# A nanobody against an XRE family transcriptional regulator

The nanobody covers a surface of helices and adjoining loops on an XRE family transcriptional regulator from Betaproteobacteria. An exposed phenylalanine sits there among charged side chains, next to a small leucine-lined patch. All structures and binding outcomes here are computed, with none measured.

Target sequence: MKQRDYETLRQHLATNLKKFRREHALSQERLSFEAELDRTYVSQIERSLGNPSLLVIAALATALGKDVCELLSAPPPRQRAK

Starting nanobody: QVQLQESGGGLVQAGESLRLSCAASGGTSSIAAMGWFRQAPGKEREFVASIRVDTGGAYAMDFVKGRFTISRDNSKNTLYLQMNSLKPEDTAVYYCAARLETGRLFTVDTPAYWGQGTQVTVSS

In silico complex, binder last:
Amino acid sequence: MKQRDYETLRQHLATNLKKFRREHALSQERLSFEAELDRTYVSQIERSLGNPSLLVIAALATALGKDVCELLSAPPPRQRAK
Amino acid sequence: QVQLQESGGGLVQAGESLRLSCAASGGTSSIAAMGWFRQAPGKEREFVASIRVDTGGAYAMDFVKGRFTISRDNSKNTLYLQMNSLKPEDTAVYYCAARLETGRLFTVDTPAYWGQGTQVTVSS
């Protein structure tokens, strides 16, 4: 299938969220607070756990100053090839 | 335009307390959150604590947790920082800041308005 399945989307969200959070030097707990989420919710998302609603994803995007699409996009490959 | 005016800084001994105030005036109805930052000599300005205007939800960094309490008096548009058990490493200029954007992170880059700062000096 050409579309990303749910497990792949969870992994991409986890990867992107961790990246953007680290760009601001934030703990998982602090980002949860800023997005008005339970203290452990960012940790759960970054472990590819839970089933975040559109509302939750939008709150995280708003906190980070990102578009929701940036949180859900396929991250660039980690391999470096020239 | 929002104006922020800090007060309450000074020289104290280690273990003592201070209460900082920040009076907000002007177009204050647009403020979504207020917070405190500090800048020690030779260091970058760092976030200390914030409070949301709409809910009163507050957050403080681990290095001040249990010692500093942020609060706000809605009727006076005044932000407070109660600083207990002060240590020499708390010595810094403390800045009040206001953020207009609902739900946006409160970092050094996001406040729309800053106060001029108030000096806190903690001697050993």

Numbering is sequential along each chain, with no antibody scheme. Every swap is in the nanobody, and each variant is compared with the reference, the best design so far.

## Methionine in place of Leu105

There is reason to expect that methionine in place of Leu105 weakens binding. This CDR3 leucine rests against target His24, Leu26, Glu34, Ala63 and Leu64, with a backbone hydrogen bond to Ala63. The variant has no reliable pose, but a longer, more flexible chain may fit the patch less snugly.

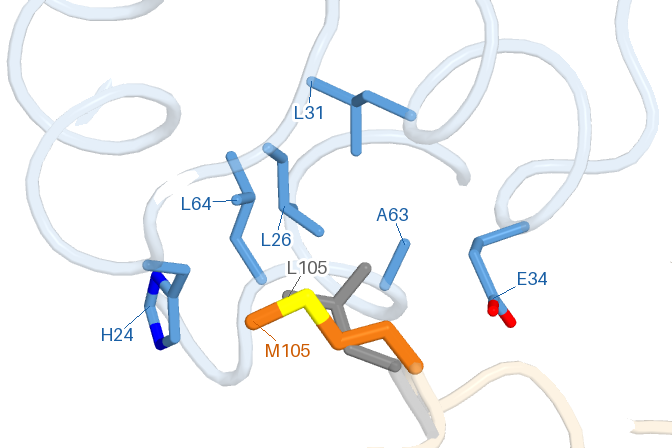
Methionine in place of Leu105 near target His24, Leu26, Glu34 and Ala63, with the old side chain gray, the new one orange and the target blue. Each close-up shows one of several predicted models, with close polar atoms joined by dashes; a bond that most other predictions lack is treated as absent in the text.

## Tyrosine, serine and proline in place of Ala32, Ala58 and Leu105

Judged against the reference, tyrosine in place of Ala32, serine in place of Ala58 and proline in place of Leu105 diminish predicted binding. Ala32 in CDR1 has no lasting contact, and Ala58 in CDR2 only grazes target Phe33. Leu105 has the most to lose, but without a trustworthy pose the cause stays open.

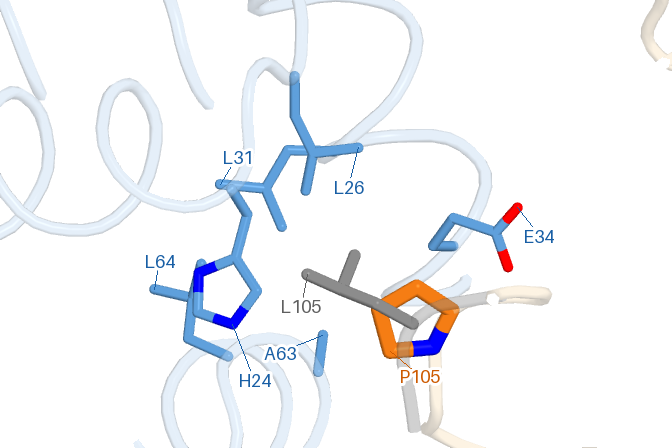
Proline in place of Leu105, with target His24, Leu26, Glu34 and Ala63.

## Tyrosine in place of Ala32

With tyrosine in place of Ala32 alone, predicted binding weakens. Alanine has no steady contact to give up, and the variant's pose is uncertain, so the contacts offer no explanation.

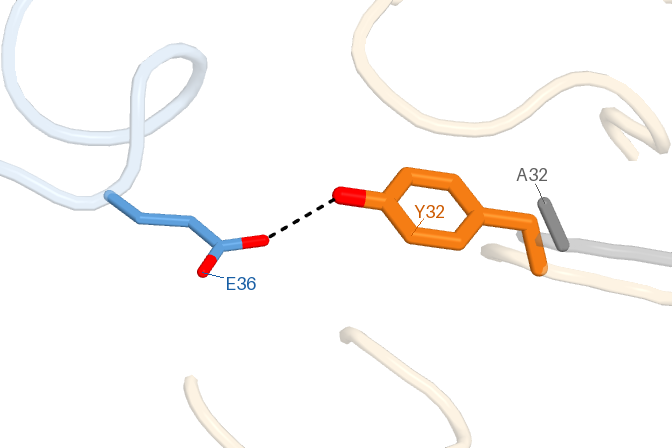
Tyrosine in place of Ala32, with target Glu36.

## Tyrosine, lysine and arginine in place of Ala32, Arg52 and Gly57

Tyrosine in place of Ala32, lysine in place of Arg52 and arginine in place of Gly57 are expected to make binding much stronger. Arg52's salt bridge to target Glu36 goes, and Tyr32 hydrogen-bonds to that glutamate instead. Lys52 and Arg57 both lie against target Phe33, bonding to the backbones of target Glu34 and Leu37 respectively. Nanobody Ser50 now meets the ring too.

Long basic side chains plausibly suit this spot because their hydrocarbon stems cover the ring while their tips reach backbone carbonyls. Tyrosine alone did not help, so the gain seems to need one or both CDR2 swaps. This variant becomes the reference.

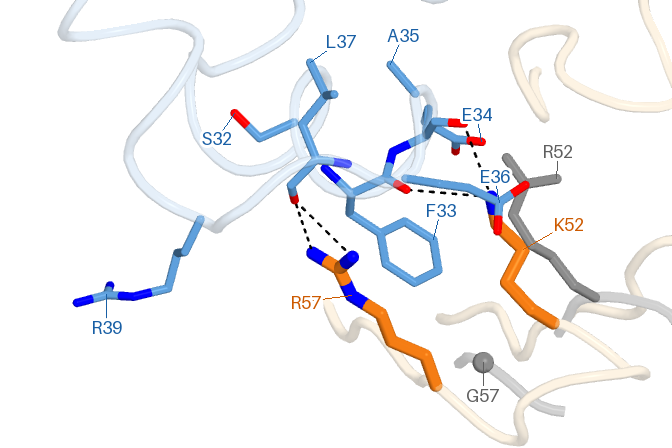
Lysine in place of Arg52 and arginine in place of Gly57, with target Phe33, Glu34, Glu36 and Leu37.

## Glycine, proline and alanine in place of Arg104, Leu105 and Pro111

Against the new reference, glycine in place of Arg104, proline in place of Leu105 and alanine in place of Pro111 improve predicted binding. CDR3 trades its hydrogen bonds to target Ala63 for a backbone bond from Gly104 to target Thr62. Pro105 keeps target His24, Leu26 and Glu34, and Lys52 gains packing with target Glu34 and Glu36. Position 111 stays off the interface.

Flexible glycine beside rigid proline may set the loop in a better shape. Proline featured in a weaker variant earlier, so context probably matters. All three swaps carry forward.

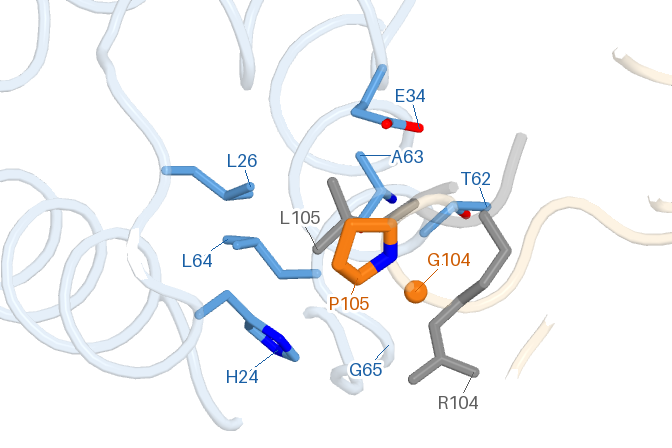
Glycine in place of Arg104 and proline in place of Leu105, with target His24, Leu26, Glu34, Thr62 and Ala63.

## Glycine, arginine and leucine in place of Arg57, Thr102 and Pro105

With glycine in place of Arg57, arginine in place of Thr102 and leucine in place of Pro105, modelled binding weakens. Gly57 hardly reaches target Phe33 and loses the bond to target Leu37. Position 102 leaves target Thr62 for a salt bridge with target Glu36, and Leu105 regains target Ala63. Meanwhile Lys52 loses its packing on both glutamates and nanobody Arg99 its salt bridge to target Glu34, losses that may outweigh the gains.

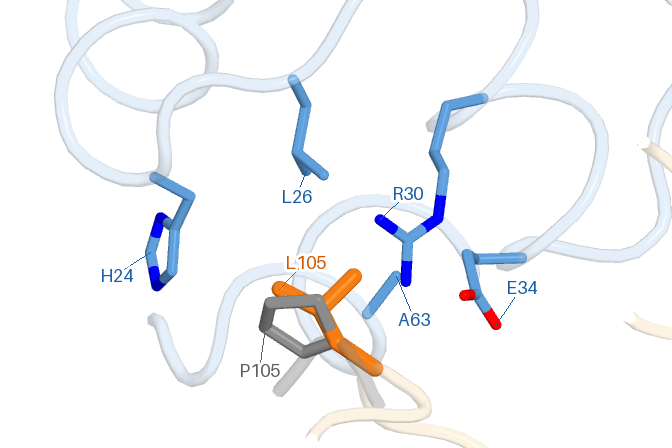
Leucine in place of Pro105, with target His24, Leu26, Glu34 and Ala63.

## Isoleucine, histidine and arginine in place of Ser50, Lys52 and Pro105

There is reason to expect far weaker binding from isoleucine in place of Ser50, histidine in place of Lys52 and arginine in place of Pro105. No dependable pose emerges. Isoleucine may crowd target Phe33, histidine lacks lysine's reach and steady charge, and arginine brings a large charged group toward target Leu26.

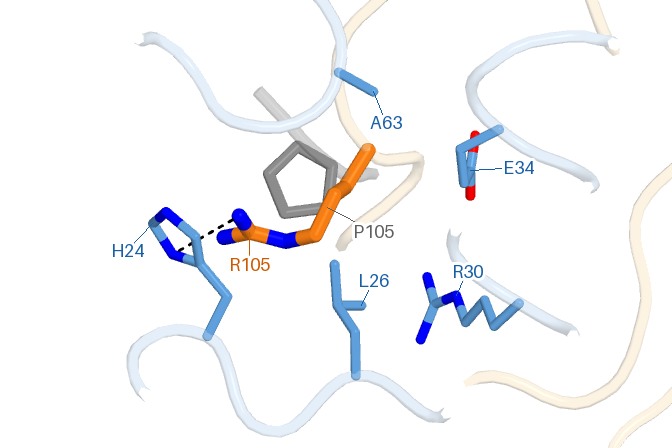
Arginine in place of Pro105, with target His24, Leu26, Arg30 and Glu34.

## Methionine, tyrosine and arginine in place of Ser50, Lys52 and Pro105

Relative to the reference, methionine in place of Ser50, tyrosine in place of Lys52 and arginine in place of Pro105 sharply diminish predicted binding. The pose is again unresolved. Both this variant and the previous one enlarge position 50, remove the lysine from target Phe33 and Glu34, and introduce Arg105, so the causes cannot be separated.

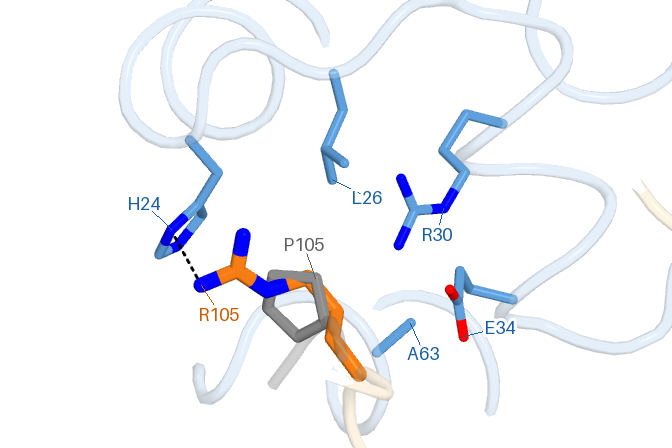
Arginine in place of Pro105 in this variant, with target His24, Leu26, Arg30 and Glu34.

## Valine in place of Tyr32

With valine in place of Tyr32, predicted binding holds about steady. Valine cannot hydrogen-bond to target Glu36, but nanobody Thr55 takes up that role, which may compensate. The reference keeps tyrosine.

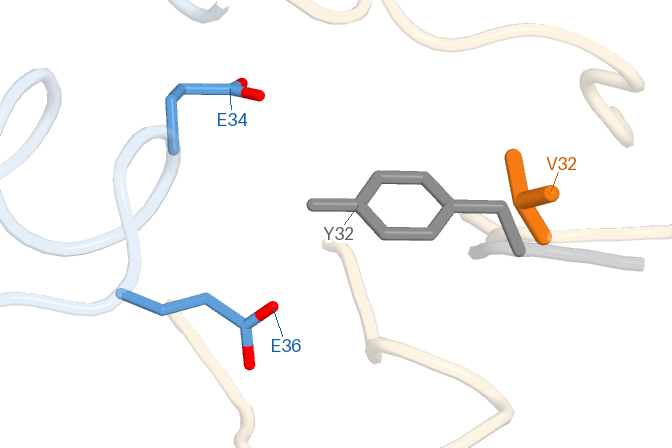
Valine in place of Tyr32, with target Glu34 and Glu36.

## Serine in place of Ala58

Serine in place of Ala58 is expected to make binding neither stronger nor weaker. Either residue merely brushes target Phe33, and the hydroxyl finds no partner on the target. Alanine stays.

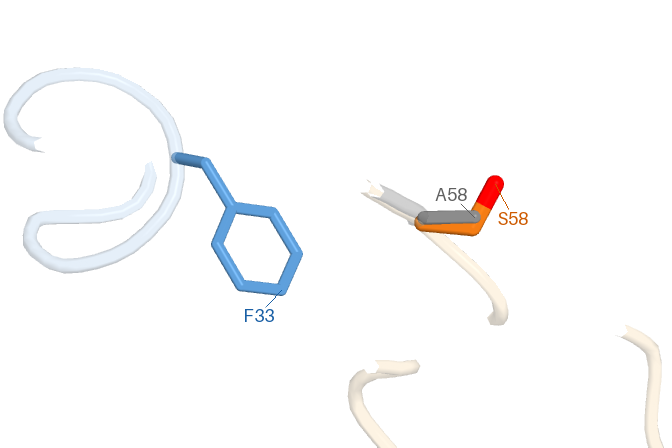
Serine in place of Ala58, with target Phe33.

## Proline in place of Tyr59, asparagines in place of Thr102 and Pro105

Compared with the reference, proline in place of Tyr59 and asparagines in place of Thr102 and Pro105 greatly reduce predicted binding. Tyr59 lies across target Glu29, Arg30 and Phe33 and hydrogen-bonds to target Ser27, a span proline could hardly match. The asparagines also replace residues resting on target Thr62 and the Leu26 patch. With no credible pose, any of these could be responsible.

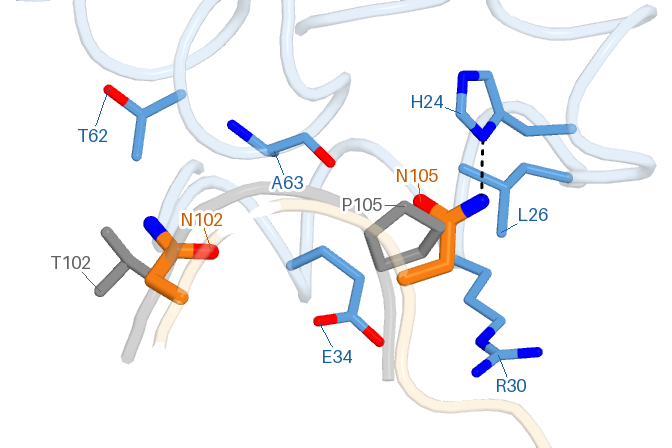
Asparagines in place of Thr102 and Pro105, with target His24, Leu26, Glu34 and Thr62.

## Arginine in place of Gly103

With arginine in place of Gly103, predicted binding improves. Glycine only skims target Thr62 and Gly65, whereas arginine lies against Gly65 and hydrogen-bonds to its backbone. A target glycine leaves its main chain exposed, which probably suits a long hydrogen-bond donor. This swap joins the reference.

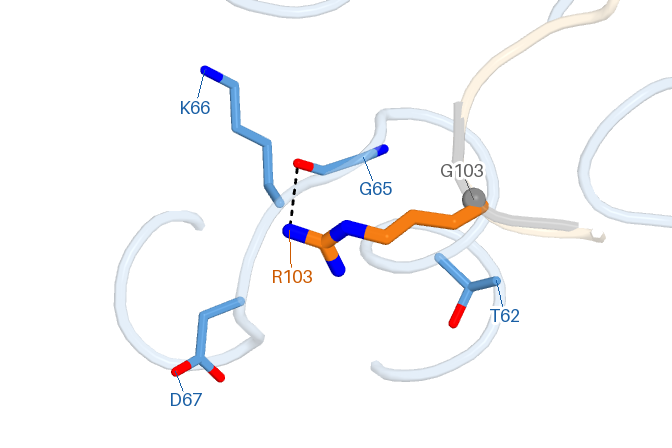
Arginine in place of Gly103, with target Thr62, Gly65, Lys66 and Asp67.

## Leucine, tyrosine and isoleucine in place of Lys52, Arg57 and Ala58

There is reason to expect that leucine in place of Lys52, tyrosine in place of Arg57 and isoleucine in place of Ala58 make binding much weaker. In the reference, Lys52 now also forms a salt bridge with target Glu34, which leucine cannot do. The variant's pose is unreliable, but hydrophobic bulk around target Phe33 seems a poor substitute for the charged tips.

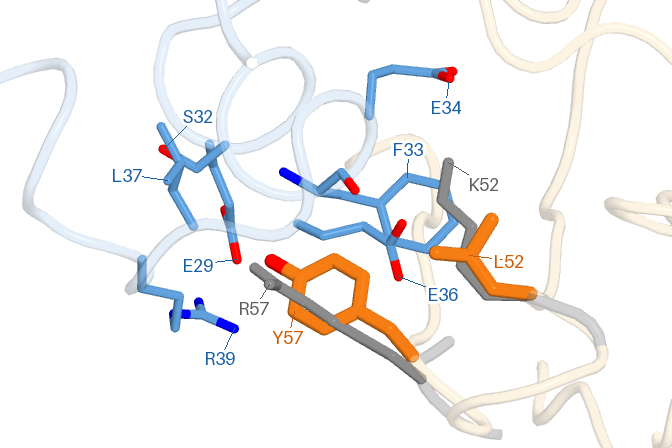
Leucine in place of Lys52 and tyrosine in place of Arg57, laid onto the earlier design's pose, with target Phe33, Glu34, Glu36 and Leu37.

## Tryptophan, leucine and glutamine in place of Ser50, Lys52 and Thr102

Judged against the reference, tryptophan in place of Ser50, leucine in place of Lys52 and glutamine in place of Thr102 markedly diminish predicted binding. Trp50 meets target Phe33 and Glu34, and Gln102 rests on target Thr62 and bonds to the Glu34 backbone. Leu52, however, keeps only target Glu36, and Arg103 loses its bond to target Gly65. The new contacts apparently cannot repay the lost salt bridge and hydrogen bonds.

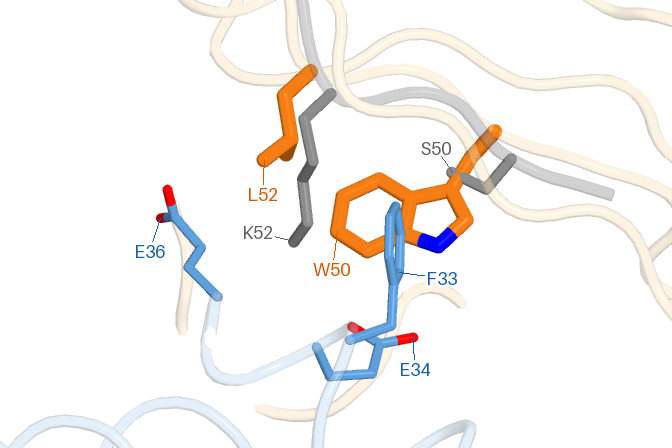
Tryptophan in place of Ser50 and leucine in place of Lys52, with target Phe33, Glu34 and Glu36.

## Serine, threonine and arginine in place of Arg57, Leu100 and Thr102

With serine in place of Arg57, threonine in place of Leu100 and arginine in place of Thr102, modelled binding is about unchanged. Ser57 gives up the bond to target Leu37 and most contact with target Phe33, while position 100 stays clear of the target. Arg102's salt bridge and new Tyr32 packing, both at target Glu36, may offset the loss. Arg57 thus looks replaceable here, though the reference stands.

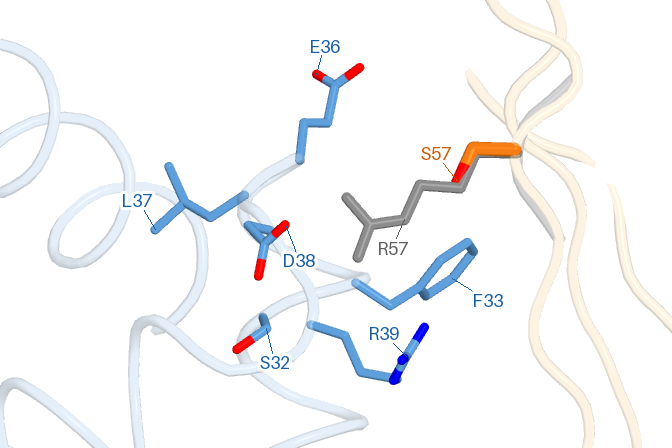
Serine in place of Arg57, with target Phe33, Glu36 and Leu37.

## Phenylalanines in place of Ala58 and Tyr59, valine in place of Pro105

Phenylalanines in place of Ala58 and Tyr59, with valine in place of Pro105, are expected to make binding far weaker. Phe58 still scarcely reaches target Phe33. Phe59 keeps tyrosine's packing but loses the hydrogen bond to target Ser27. Val105 loses target His24 while gaining a backbone bond to target Ala63. These modest changes do not fully explain so large a drop.

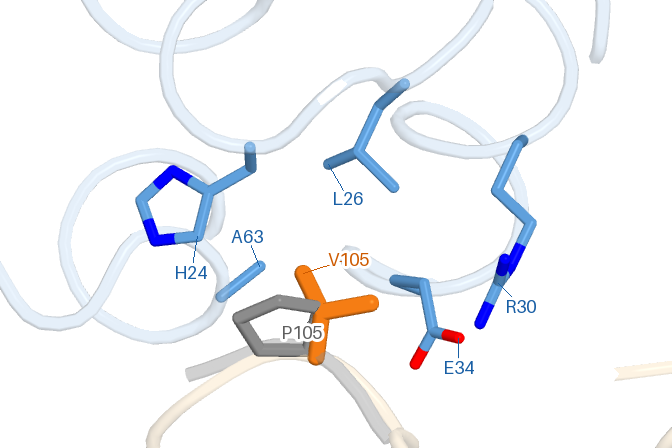
Valine in place of Pro105, with target His24, Leu26, Glu34 and Ala63.

## The final design and what the target wants

The best design carries Tyr32, Lys52, Arg57, Arg103, Gly104, Pro105 and Ala111. It is predicted to bind far better than the start, with a confidently modelled interface.

Final nanobody: QVQLQESGGGLVQAGESLRLSCAASGGTSSIYAMGWFRQAPGKEREFVASIKVDTGRAYAMDFVKGRFTISRDNSKNTLYLQMNSLKPEDTAVYYCAARLETRGPFTVDTAAYWGQGTQVTVSS

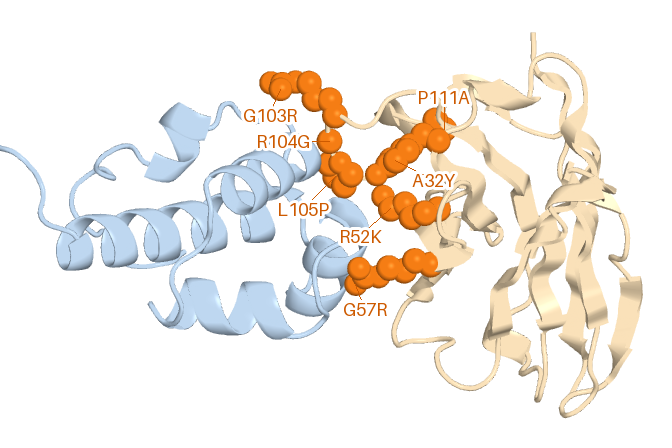
The final complex, target pale blue and nanobody pale orange, with side chains that differ from the start as orange spheres.

Around target Phe33 and Glu34, the predictions favor a small residue at nanobody position 50, lysine at 52 and tyrosine at 59, combining packing with polar bonds. Arginine suits 57, although serine is tolerated in a variant that adds a salt bridge to target Glu36. Positions 32 and 58 accept valine and serine respectively. Nanobody Phe47 and Phe106 contact target Arg30 but go untested.

In CDR3, the predictions favor arginine at 103 against the backbone of target Gly65, the only gain traced to a single swap. They also favor glycine at 104 followed by compact, nonpolar proline against target His24 and Leu26.

The changes to avoid are bulk at 50 or 58, loss of Lys52 or Tyr59, and polar side chains at 105. Each appears only in variants predicted to be far weaker, though always alongside other swaps.